# A nanobody against a DUF2513 domain: mutations across the binding interface

## The two chains and the site

Target, a DUF2513 domain-containing protein from Pseudomonadota: MKRDVELIRRVMLEVEKSKDPYELVDPKFEGHNETEISYHISLLDDAGLLHGQDRSAIGVFRWSAGALTWAGHEFVEAVRDDSVWKEALAITAKSGDGTVFEILNKALMQVLEKRTGLEKSA

Starting nanobody: EVQLVESGGGLVQAGGSLRLSCAASGFAVSDSFLYWYRQAPGKEREWVAAIRSRHRPRYADSVKGRFTISRDNSKNTVYLQMNSLKPEDTAVYYCNVWPFSDDEDLLQYWGQGTQVTVSS

The two are predicted to dock like this:
């Protein structure tokens, strides 16, 4: 299954809406089945952006999303602005290695630093 | 192609131990969600244990403290160490995987199973 960075963005924004730190979130999006969404929750948990829980059963691959981590909140702050998101995607589109998500996260921070005047030297 | 082959089953007396192996080919166990299930005669297949990469193993309440799931990435193999076996652990044990990768669809795979029989 391919990693869908737009789905990752949508999951993180949906999980942020939860007001109960003990509530598990099962996001649903038109055009994405439960297995696909669960896989992306597992990727976000592995990346340390949220606390996922494997709730899989026979014939059903299911992950639920718990609370965002500190890094997860920073990610959501970055991706909430659509223009920041699109600029970061353009930066990562030149990468072909298996660390695309890590590159995406760094690109997001770079775009934010540029727009706030906190740019890193080259 | 994905293949899973369980082994290590057999007849053992209550209180004994067995180690089940699930040799995998066509995918890397390090990149996969791996599960053990079991099915006793006349019963539905039930979950026993789960393991993935950085996540801690999970176990059904009936086997906690007695069973340990592990993997060896160099041998591409998943294990189920079963200690303090009881007659109610008698079942066919199945290895199950979701070998997620960038190039594969959402599919799961099952081994053919290995019989474990625990006598009193």
């Amino acid at each position: 299954m391919k990693r869908d960075v737009e789905l990752i963005r949508r999951v993180m924004l949906e999980v942020e809406k939860s007001k109960d730190p003990y509530e598990l979130v099962d996001p649903k999006f038109e055009g994405h089945n439960e297995t696909e969404i669960s896989y992306h929750i597992s990727l976000l948990d592995d990346a340390g952006l949220l606390h996922g829980q494997d709730r899989s059963a026979i014939g059903v691959f299911r992950w639920s999303a718990g609370a965002l981590t500190w890094a997860g909140h920073e990610f959501v702050e970055a991706v909430r602005d659509d223009s920041v998101w699109k600029e970061a995607l353009a930066i990562t589109a030149k990468s072909g290695d298996g660390t695309v998500f890590e590159i995406l996260n760094k690109a997001l921070m770079q775009v934010l630093e540029k727009r706030t005047g906190l740019e890193k030297s080259a | 192609e994905v293949q899973l082959v369980e082994s290590g089953g057999g007849l053992v007396q209550a209180g004994g131990s067995l180690r089940l192996s699930c040799a995998a080919s066509g995918f890397a166990v390090s990149d996969s969600f791996l599960y053990w299930y079991r099915q006793a005669p006349g019963k539905e297949r039930e979950w026993v244990a789960a393991i993935r990469s950085r996540h801690r193993p999970r176990y059904a309440d009936s086997v906690k403290g007695r069973f340990t799931i592990s993997r060896d990435n160099s041998k591409n193999t998943v294990y189920l160490q079963m200690n303090s076996l009881k007659p109610e652990d008698t079942a066919v044990y199945y290895c199950n995987v979701w070998p997620f990768s960038d190039d594969e669809d959402l599919l799961q795979y099952w081994g053919q199973g290995t019989q474990v029989t625990v006598s009193s």

Residues were numbered sequentially along each chain as shown, so the nanobody positions do not follow an antibody numbering scheme. Both the structures and the outcomes were computed, not measured: each change in binding reflects how a structure prediction model scored that variant's interface.

The site on the target combined greasy, polar and acidic surface. Tyr39 and Ser42 lay on a helix, with Asp45 and Asp46 close by and Thr35 further along. Phe61 and Trp63 added aromatic surface, Asp54 sat on a strand, and a loop ran from Ser56 to Val60. The target's first residues, Met1 and Lys2, formed one edge.

In the starting model, the nanobody's Phe33 (CDR1) lay against the target's Tyr39, Ser42, Phe61 and Trp63. Tyr35, also in CDR1, hydrogen-bonded to Asp54 and Ser56. CDR2 supplied Arg52, Arg54 and His55 to face the helix, while CDR3 set Trp98 and Phe100 against the aromatic surface and Leu106 against Thr35. Each step below was compared with the running best, which at the outset was the starting design.

## CDR1 and CDR3 at the aromatic surface

The opening step joined two mutations, F33H in CDR1 and F100V in CDR3. The pair was predicted to weaken binding, and the running best was kept. Phe33 had covered Tyr39, Ser42, Phe61 and Trp63 of the target, and Phe100 had rested on Tyr39 and Phe61. The variant's placement was too uncertain for its new contacts to be read. Both replacements were smaller than phenylalanine, so lost greasy contact may have contributed, but the pair could not show which mutation mattered more.

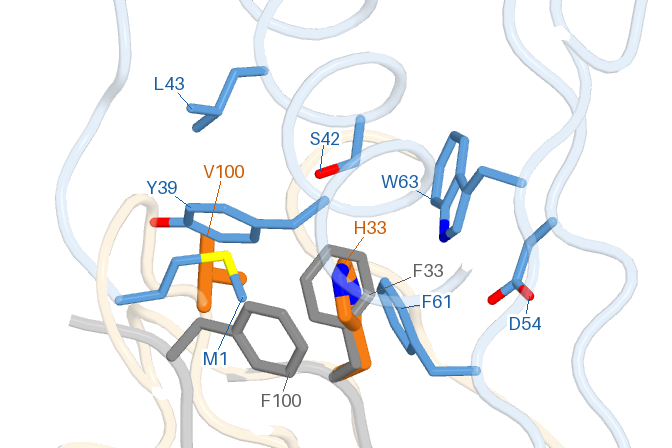
F33H and F100V, with the variant laid onto the earlier design's pose, near the target's Tyr39, Phe61 and Trp63; the old side chains are gray, the new ones orange and the target's residues blue. The close-ups each come from a single predicted structure, whose polar contacts are dashed; only those that persist from model to model count as bonds in the text.

The next step made W98F, near the start of CDR3. Predicted affinity was essentially unchanged, so the mutation was not carried forward. Trp98 had covered the target's Gly59, Val60 and Phe61, whereas Phe98 touched only Phe61. Elsewhere, the nanobody's Tyr37 gained a hydrogen bond to the backbone of Ser56, and Asp103 gained a backbone-to-backbone bond with Met1. These gains may have offset the smaller ring's lost contact.

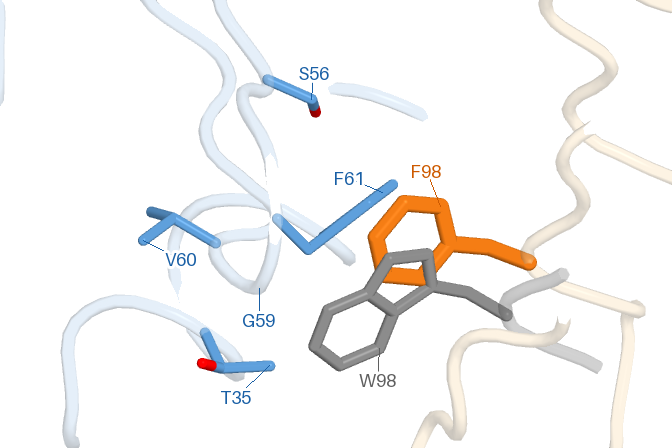
W98F beside the target's Gly59, Val60 and Phe61.

One residue along, P99D replaced a proline with an acidic side chain. This variant was predicted to bind more tightly and became the running best. Neither residue made a steady contact with the target, so any benefit had to be indirect. The backbone bond to the target's Met1 passed from the nanobody's Ser101 to Phe100, and Asp103 came to rest against Lys2. Attraction between those opposite charges may have helped, though the contacts did not settle the matter.

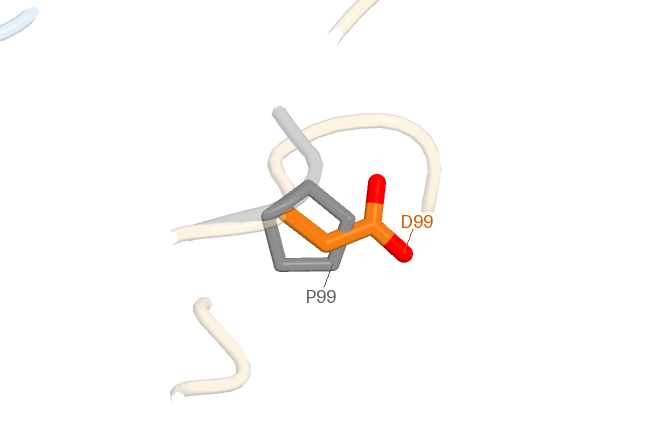
P99D in CDR3, where no target residue lies close enough to be drawn.

F33R then put a long, positively charged side chain at the CDR1 position facing the aromatic surface. The variant ranked worse than the running best and was dropped. Phe33 had touched Tyr39, Ser42, Phe61 and Trp63 on the target; the model gave no trustworthy placement for Arg33. A likely reason is that a charged group was poorly suited to a place lined largely by aromatic rings.

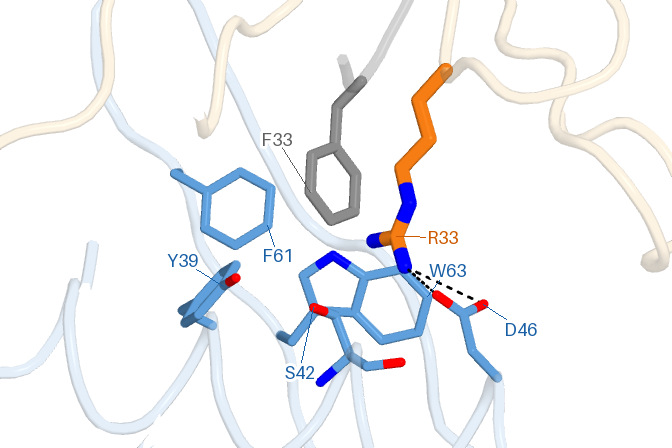
F33R facing the target's Tyr39, Phe61 and Trp63, with Asp46 nearby.

## CDR2 beside the acidic helix

Two CDR2 arginines were changed together in R52F and R54S. The pair left predicted binding about where it was, and the running best did not change. Arg52 had hydrogen-bonded to Ser42 of the target, including its backbone, while Phe52 lay against Asp46 instead. Arg54 had made only slight contact with Asp46 in the running best, and Ser54 made none that lasted. The lost polar contacts apparently counted for little, or were balanced by the new one.

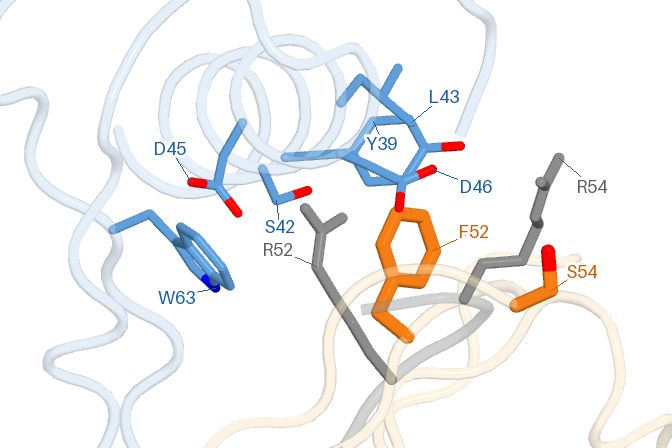
R52F and R54S beside the target's Ser42, Asp45 and Asp46.

The following step paired R52H in CDR2 with W98F in CDR3, this time in the background carrying Asp99. Predicted affinity rose, and both mutations were carried forward. Arg52 had bonded to the target's Ser42, but His52 made no steady contact. Phe98 kept all three of tryptophan's neighbors: Gly59, Val60 and Phe61. A smaller aromatic ring thus seemed sufficient at position 98. The contacts did not explain the gain, however, and it could not be assigned to either mutation.

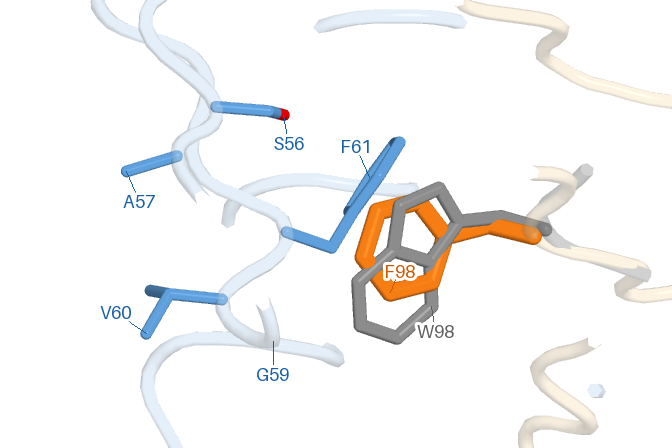
W98F beside the target's Gly59, Val60 and Phe61.

## Tyr35 and the target's first residues

Y35H in CDR1 was combined with D102Y in CDR3. The pair was predicted to weaken binding severely, and it was rejected. Tyr35 had hydrogen-bonded to the target's Asp54 and Ser56 and lain against both; His35 kept only the bond to Asp54. At position 102, the backbone bond to Met1 survived the change of side chain, and Gln108 gained contact with Gly59. Histidine's smaller reach may have cost the contact with Ser56, although the role of D102Y remained unresolved.

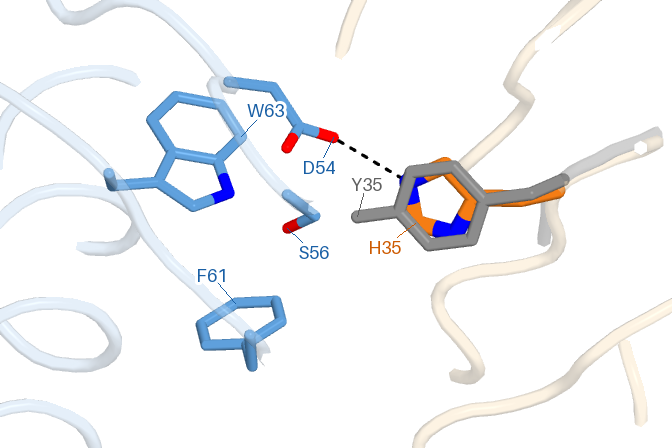
Y35H near the target's Asp54 and Ser56.

F100Y and D103P, both in CDR3, came next. The variant ranked level with the running best, which was retained. Phe100 had lain against the target's Met1, Thr35, Tyr39 and Phe61, while Tyr100 kept only Tyr39 among these side-chain contacts. Its backbone bond to Met1 persisted. Pro103 still touched Lys2 and added a backbone-to-backbone bond to it, and Gln108 moved against Gly59. These additions may have made up for the contact lost around residue 100.

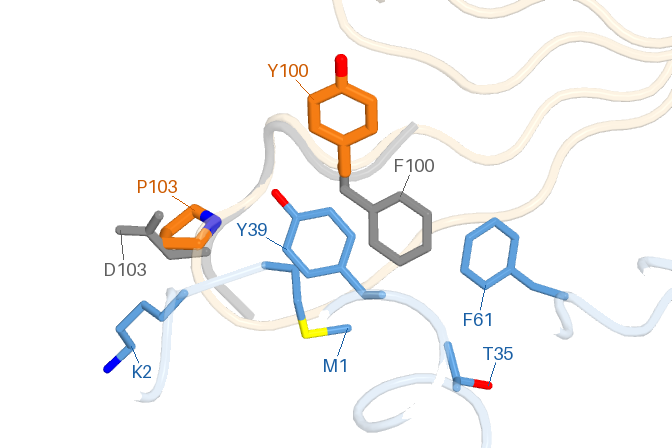
F100Y and D103P near the target's Met1, Lys2 and Tyr39.

Two further CDR3 mutations, S101P and Q108E, were then made together. They were predicted to strengthen binding, and both entered the running best. Ser101 had made only slight contact with the target's Met1; Pro101 formed a backbone-to-backbone bond with it, as did the nanobody's Glu104. Gln108 had touched Gly59 weakly, whereas Glu108 hydrogen-bonded to that residue's backbone. His55 lost its contact with Trp63, and Asp103 its contact with Lys2. The added polar contacts probably outweighed these losses, but the two mutations were not separated.

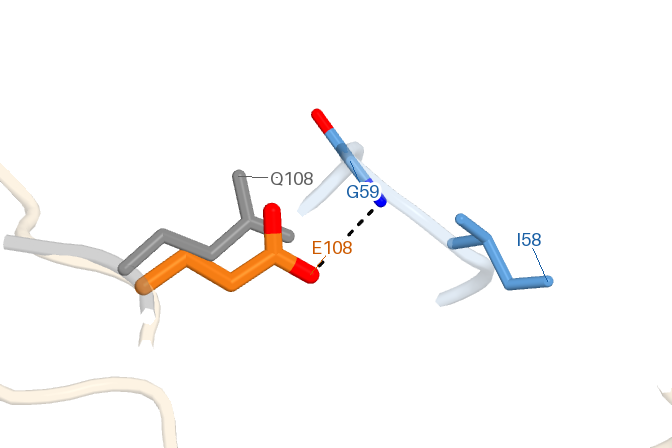
Q108E beside the target's Ile58 and Gly59.

## CDR1 and the Thr35 side of the site

Y35H returned, now as a single mutation. It was predicted to diminish binding, so Tyr35 stayed. The tyrosine had bonded to the target's Asp54 and rested on both Asp54 and Ser56. Histidine kept its bond and contact with Asp54 but lost Ser56. Holding Asp54 was evidently not enough in the model, and the smaller ring's shorter reach offers a plausible reason.

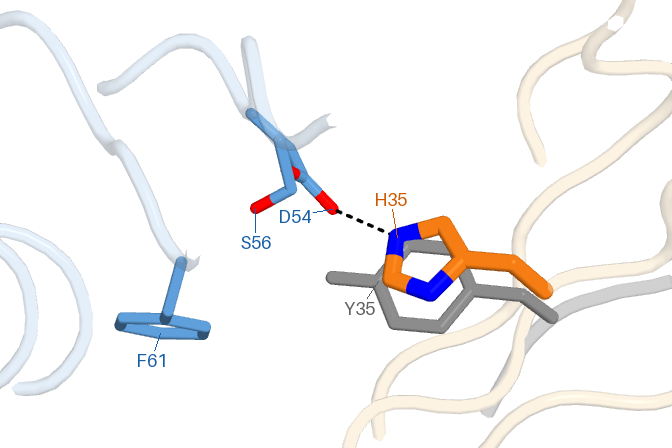
Y35H near the target's Asp54 and Ser56.

A28S in CDR1 and L106M in CDR3 formed the next pair. This variant was predicted to bind more tightly, and both mutations were carried forward. Neither Ala28 nor Ser28 made a steady contact with the target. Leu106 and Met106 both lay against Thr35 and Phe61, so one greasy side chain had replaced another without changing its neighbors. The contacts therefore gave no clear reason for the improvement, nor did they show which mutation supplied it.

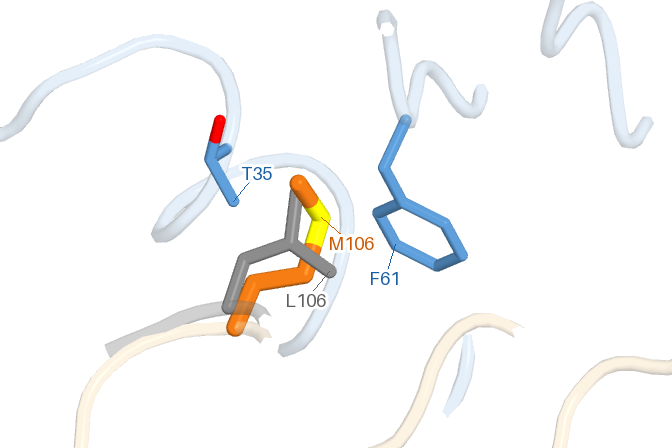
L106M against the target's Thr35 and Phe61.

F33Y kept the aromatic ring in CDR1 but added a hydroxyl group. Predicted affinity held steady, and the running best kept Phe33. Where Phe33 had touched Tyr39, Ser42, Phe61 and Trp63 on the target, Tyr33 retained the last three and hydrogen-bonded to Ser42. That new polar bond may have balanced the lost contact with Tyr39.

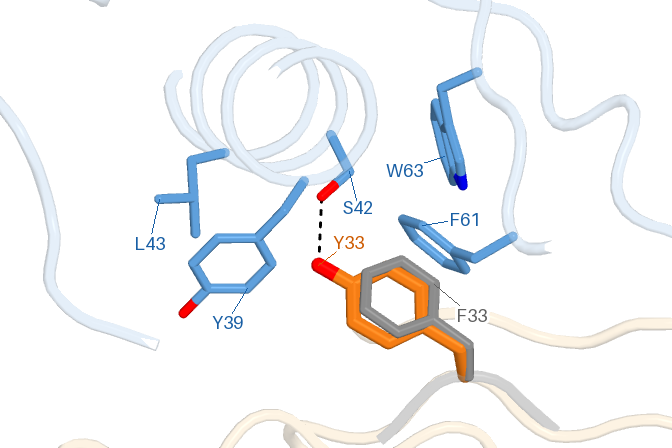
F33Y facing the target's Tyr39, Ser42, Phe61 and Trp63.

The next variant carried Y35Q in CDR1 and F100Y in CDR3. Predicted affinity fell sharply, and neither mutation was kept. Tyr35 had bonded to the target's Asp54 and Ser56, and Phe100 had covered Met1, Thr35, Tyr39 and Phe61. No reliable arrangement emerged for either replacement. Glutamine could still form polar bonds but had no aromatic ring, which may have mattered; the pair did not isolate its effect.

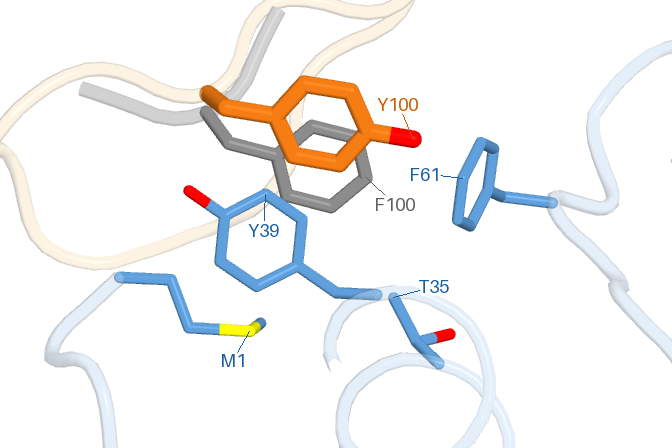
F100Y, with the variant laid onto the earlier design's pose, near the target's Met1, Thr35, Tyr39 and Phe61.

F33Y was tried again, this time with D102E in CDR3. The two together made no appreciable difference to predicted binding, and the running best stood. Tyr33 again bonded to the target's Ser42 and lost Tyr39. Glu102 preserved the backbone bond to Met1, and the nanobody's Ser53 gained a hydrogen bond to Asp46. Aspartate and glutamate share a negative charge, which may be why the exchange was tolerated here.

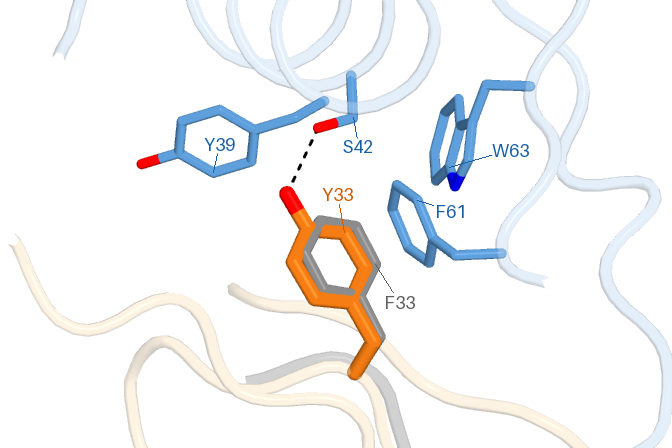
F33Y facing the target's Tyr39, Ser42, Phe61 and Trp63.

F33K tested a positive charge at the same CDR1 position. It ranked worse, and Phe33 was retained. Lys33 formed a salt bridge with the target's Asp46 and still touched Ser42, Phe61 and Trp63, but it lost Tyr39. Ser53 and Arg54 of the nanobody also gained hydrogen bonds to Asp46, the latter to its backbone. The cost of placing a charge among aromatic side chains may have exceeded the value of these polar gains.

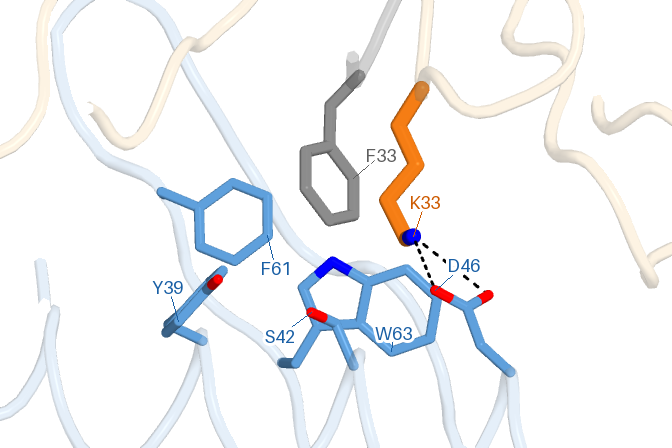
F33K near the target's Tyr39, Asp46, Phe61 and Trp63.

## CDR3 at the Gly59 loop, and its neighbors

F98N and E108R changed two CDR3 residues that met the same target loop. Together they were predicted to weaken binding greatly, and the running best was unchanged. Phe98 had covered Gly59, Val60 and Phe61; Asn98 touched only Phe61. Arg108 kept the hydrogen bond to the backbone of Gly59 and also rested on that residue. The loss of a greasy ring at position 98 may therefore have been important, though the charge reversal at 108 could not be excluded.

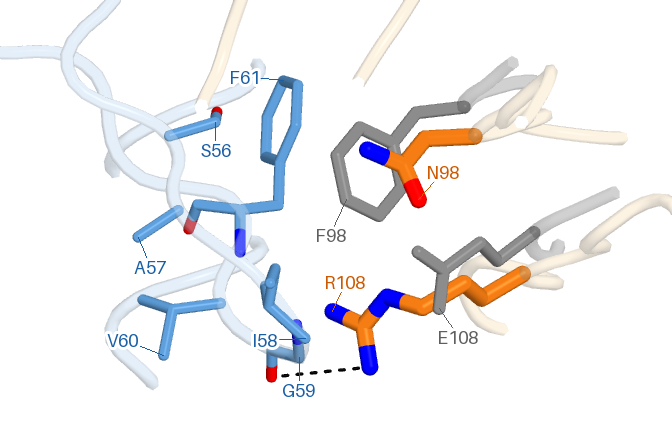
F98N and E108R beside the target's Gly59, Val60 and Phe61.

H52R in CDR2 and P101S in CDR3 restored the starting residues at both positions. Predicted binding was much the same, and His52 and Pro101 remained in the running best. Arg52 exchanged histidine's contact with the target's Trp63 for contact with Ser42 and Asp46, including a hydrogen bond to the backbone of Ser42. Ser101 lost the backbone bond to Met1, as did Glu104, but Phe100 gained one. Asp103 formed a backbone bond with Lys2, and Arg58 a salt bridge with Asp54. Gains and losses appeared to balance.

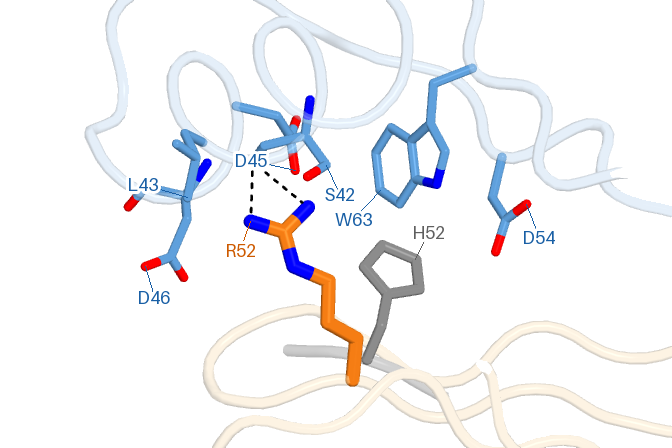
H52R near the target's Ser42, Asp46 and Trp63.

F98G and F100Y altered both aromatic residues of CDR3. The variant was predicted to bind far more weakly and was rejected. Phe98 had covered Gly59, Val60 and Phe61 of the target, and Phe100 had covered Met1, Thr35, Tyr39 and Phe61. Neither new residue could be placed with confidence. Glycine has no side chain to replace the lost ring, a probable contributor, but the effect belonged to the pair.

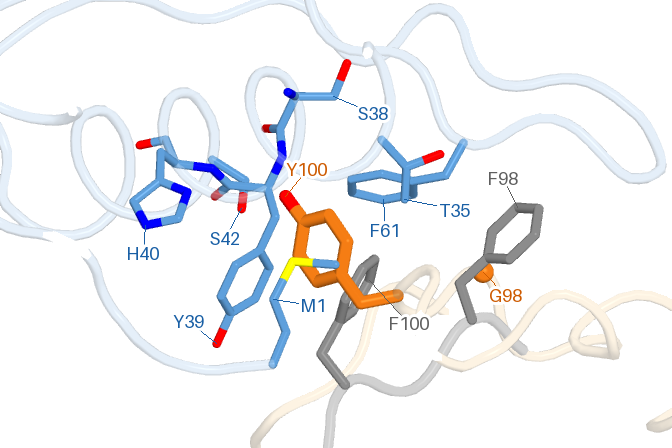
F98G and F100Y, with the variant laid onto the earlier design's pose, near the target's Met1, Thr35, Tyr39 and Phe61.

## The design that emerged

The overall best was the variant reached with A28S and L106M. It carried seven mutations relative to the start: A28S, R52H, W98F, P99D, S101P, L106M and Q108E. It was predicted to bind far more tightly than the starting design, although confidence in its modelled interface was only moderate.

Best design: EVQLVESGGGLVQAGGSLRLSCAASGFSVSDSFLYWYRQAPGKEREWVAAIHSRHRPRYADSVKGRFTISRDNSKNTVYLQMNSLKPEDTAVYYCNVFDFPDDEDMLEYWGQGTQVTVSS

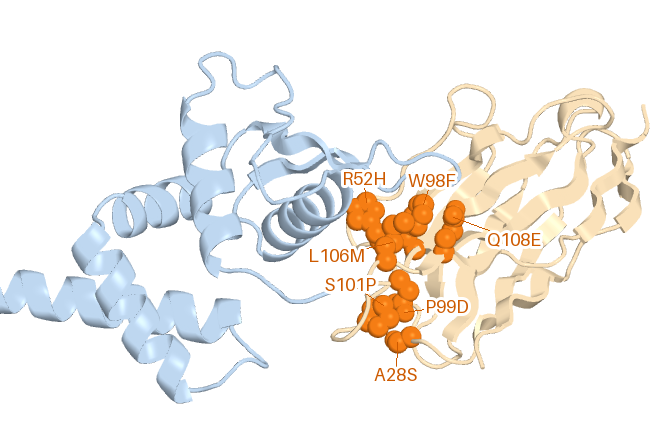
The whole complex, with the target pale blue, the nanobody pale orange and the side chains that differ from the start shown as orange spheres.

## What this target wants from a binder

The predictions favored an aromatic core. At position 33, facing the target's Tyr39, Ser42, Phe61 and Trp63, phenylalanine and tyrosine performed alike. Arginine and lysine each ranked worse alone, even though lysine reached Asp46. Histidine was tried only alongside F100V, so its own effect stayed open.

Position 35 called for tyrosine, which engaged both Asp54 and Ser56. Histidine alone weakened predicted binding, and glutamine appeared only in a much weaker pair.

At position 98, against Gly59, Val60 and Phe61, phenylalanine served about as well as tryptophan when tested alone. Asparagine and glycine are best avoided, with the caution that each was tested only in a pair. Phenylalanine was also the safest choice at position 100. Tyrosine there was tolerated beside D103P but appeared in two much weaker pairs, so its own effect was unclear.

The rest of CDR3 was favored when it kept backbone bonds to the target's Met1 and a greasy residue at 106 against Thr35 and Phe61. Asp99 helped on its own without touching the target. Pro101 and Glu108 arrived together in an improved variant, but restoring Ser101 alongside H52R cost nothing noticeable, so proline was not shown to be essential.

CDR2 was more forgiving. Arginine, histidine and phenylalanine at position 52 all appeared in variants that held level or improved, so no single side chain was clearly required. In the best model, Arg56 paired with Asp45, while Tyr37, Arg45 and Trp110 lay against Ile58. None of these four was varied, so keeping them is a cautious choice, not a tested lesson.

Overall, the predictions favor aromatic side chains over the target's Tyr39, Phe61 and Trp63, a tyrosine at Asp54 and Ser56, and a CDR3 that holds the target's first residue through its backbone. They advise against placing a positive charge at position 33, even with acidic residues close by.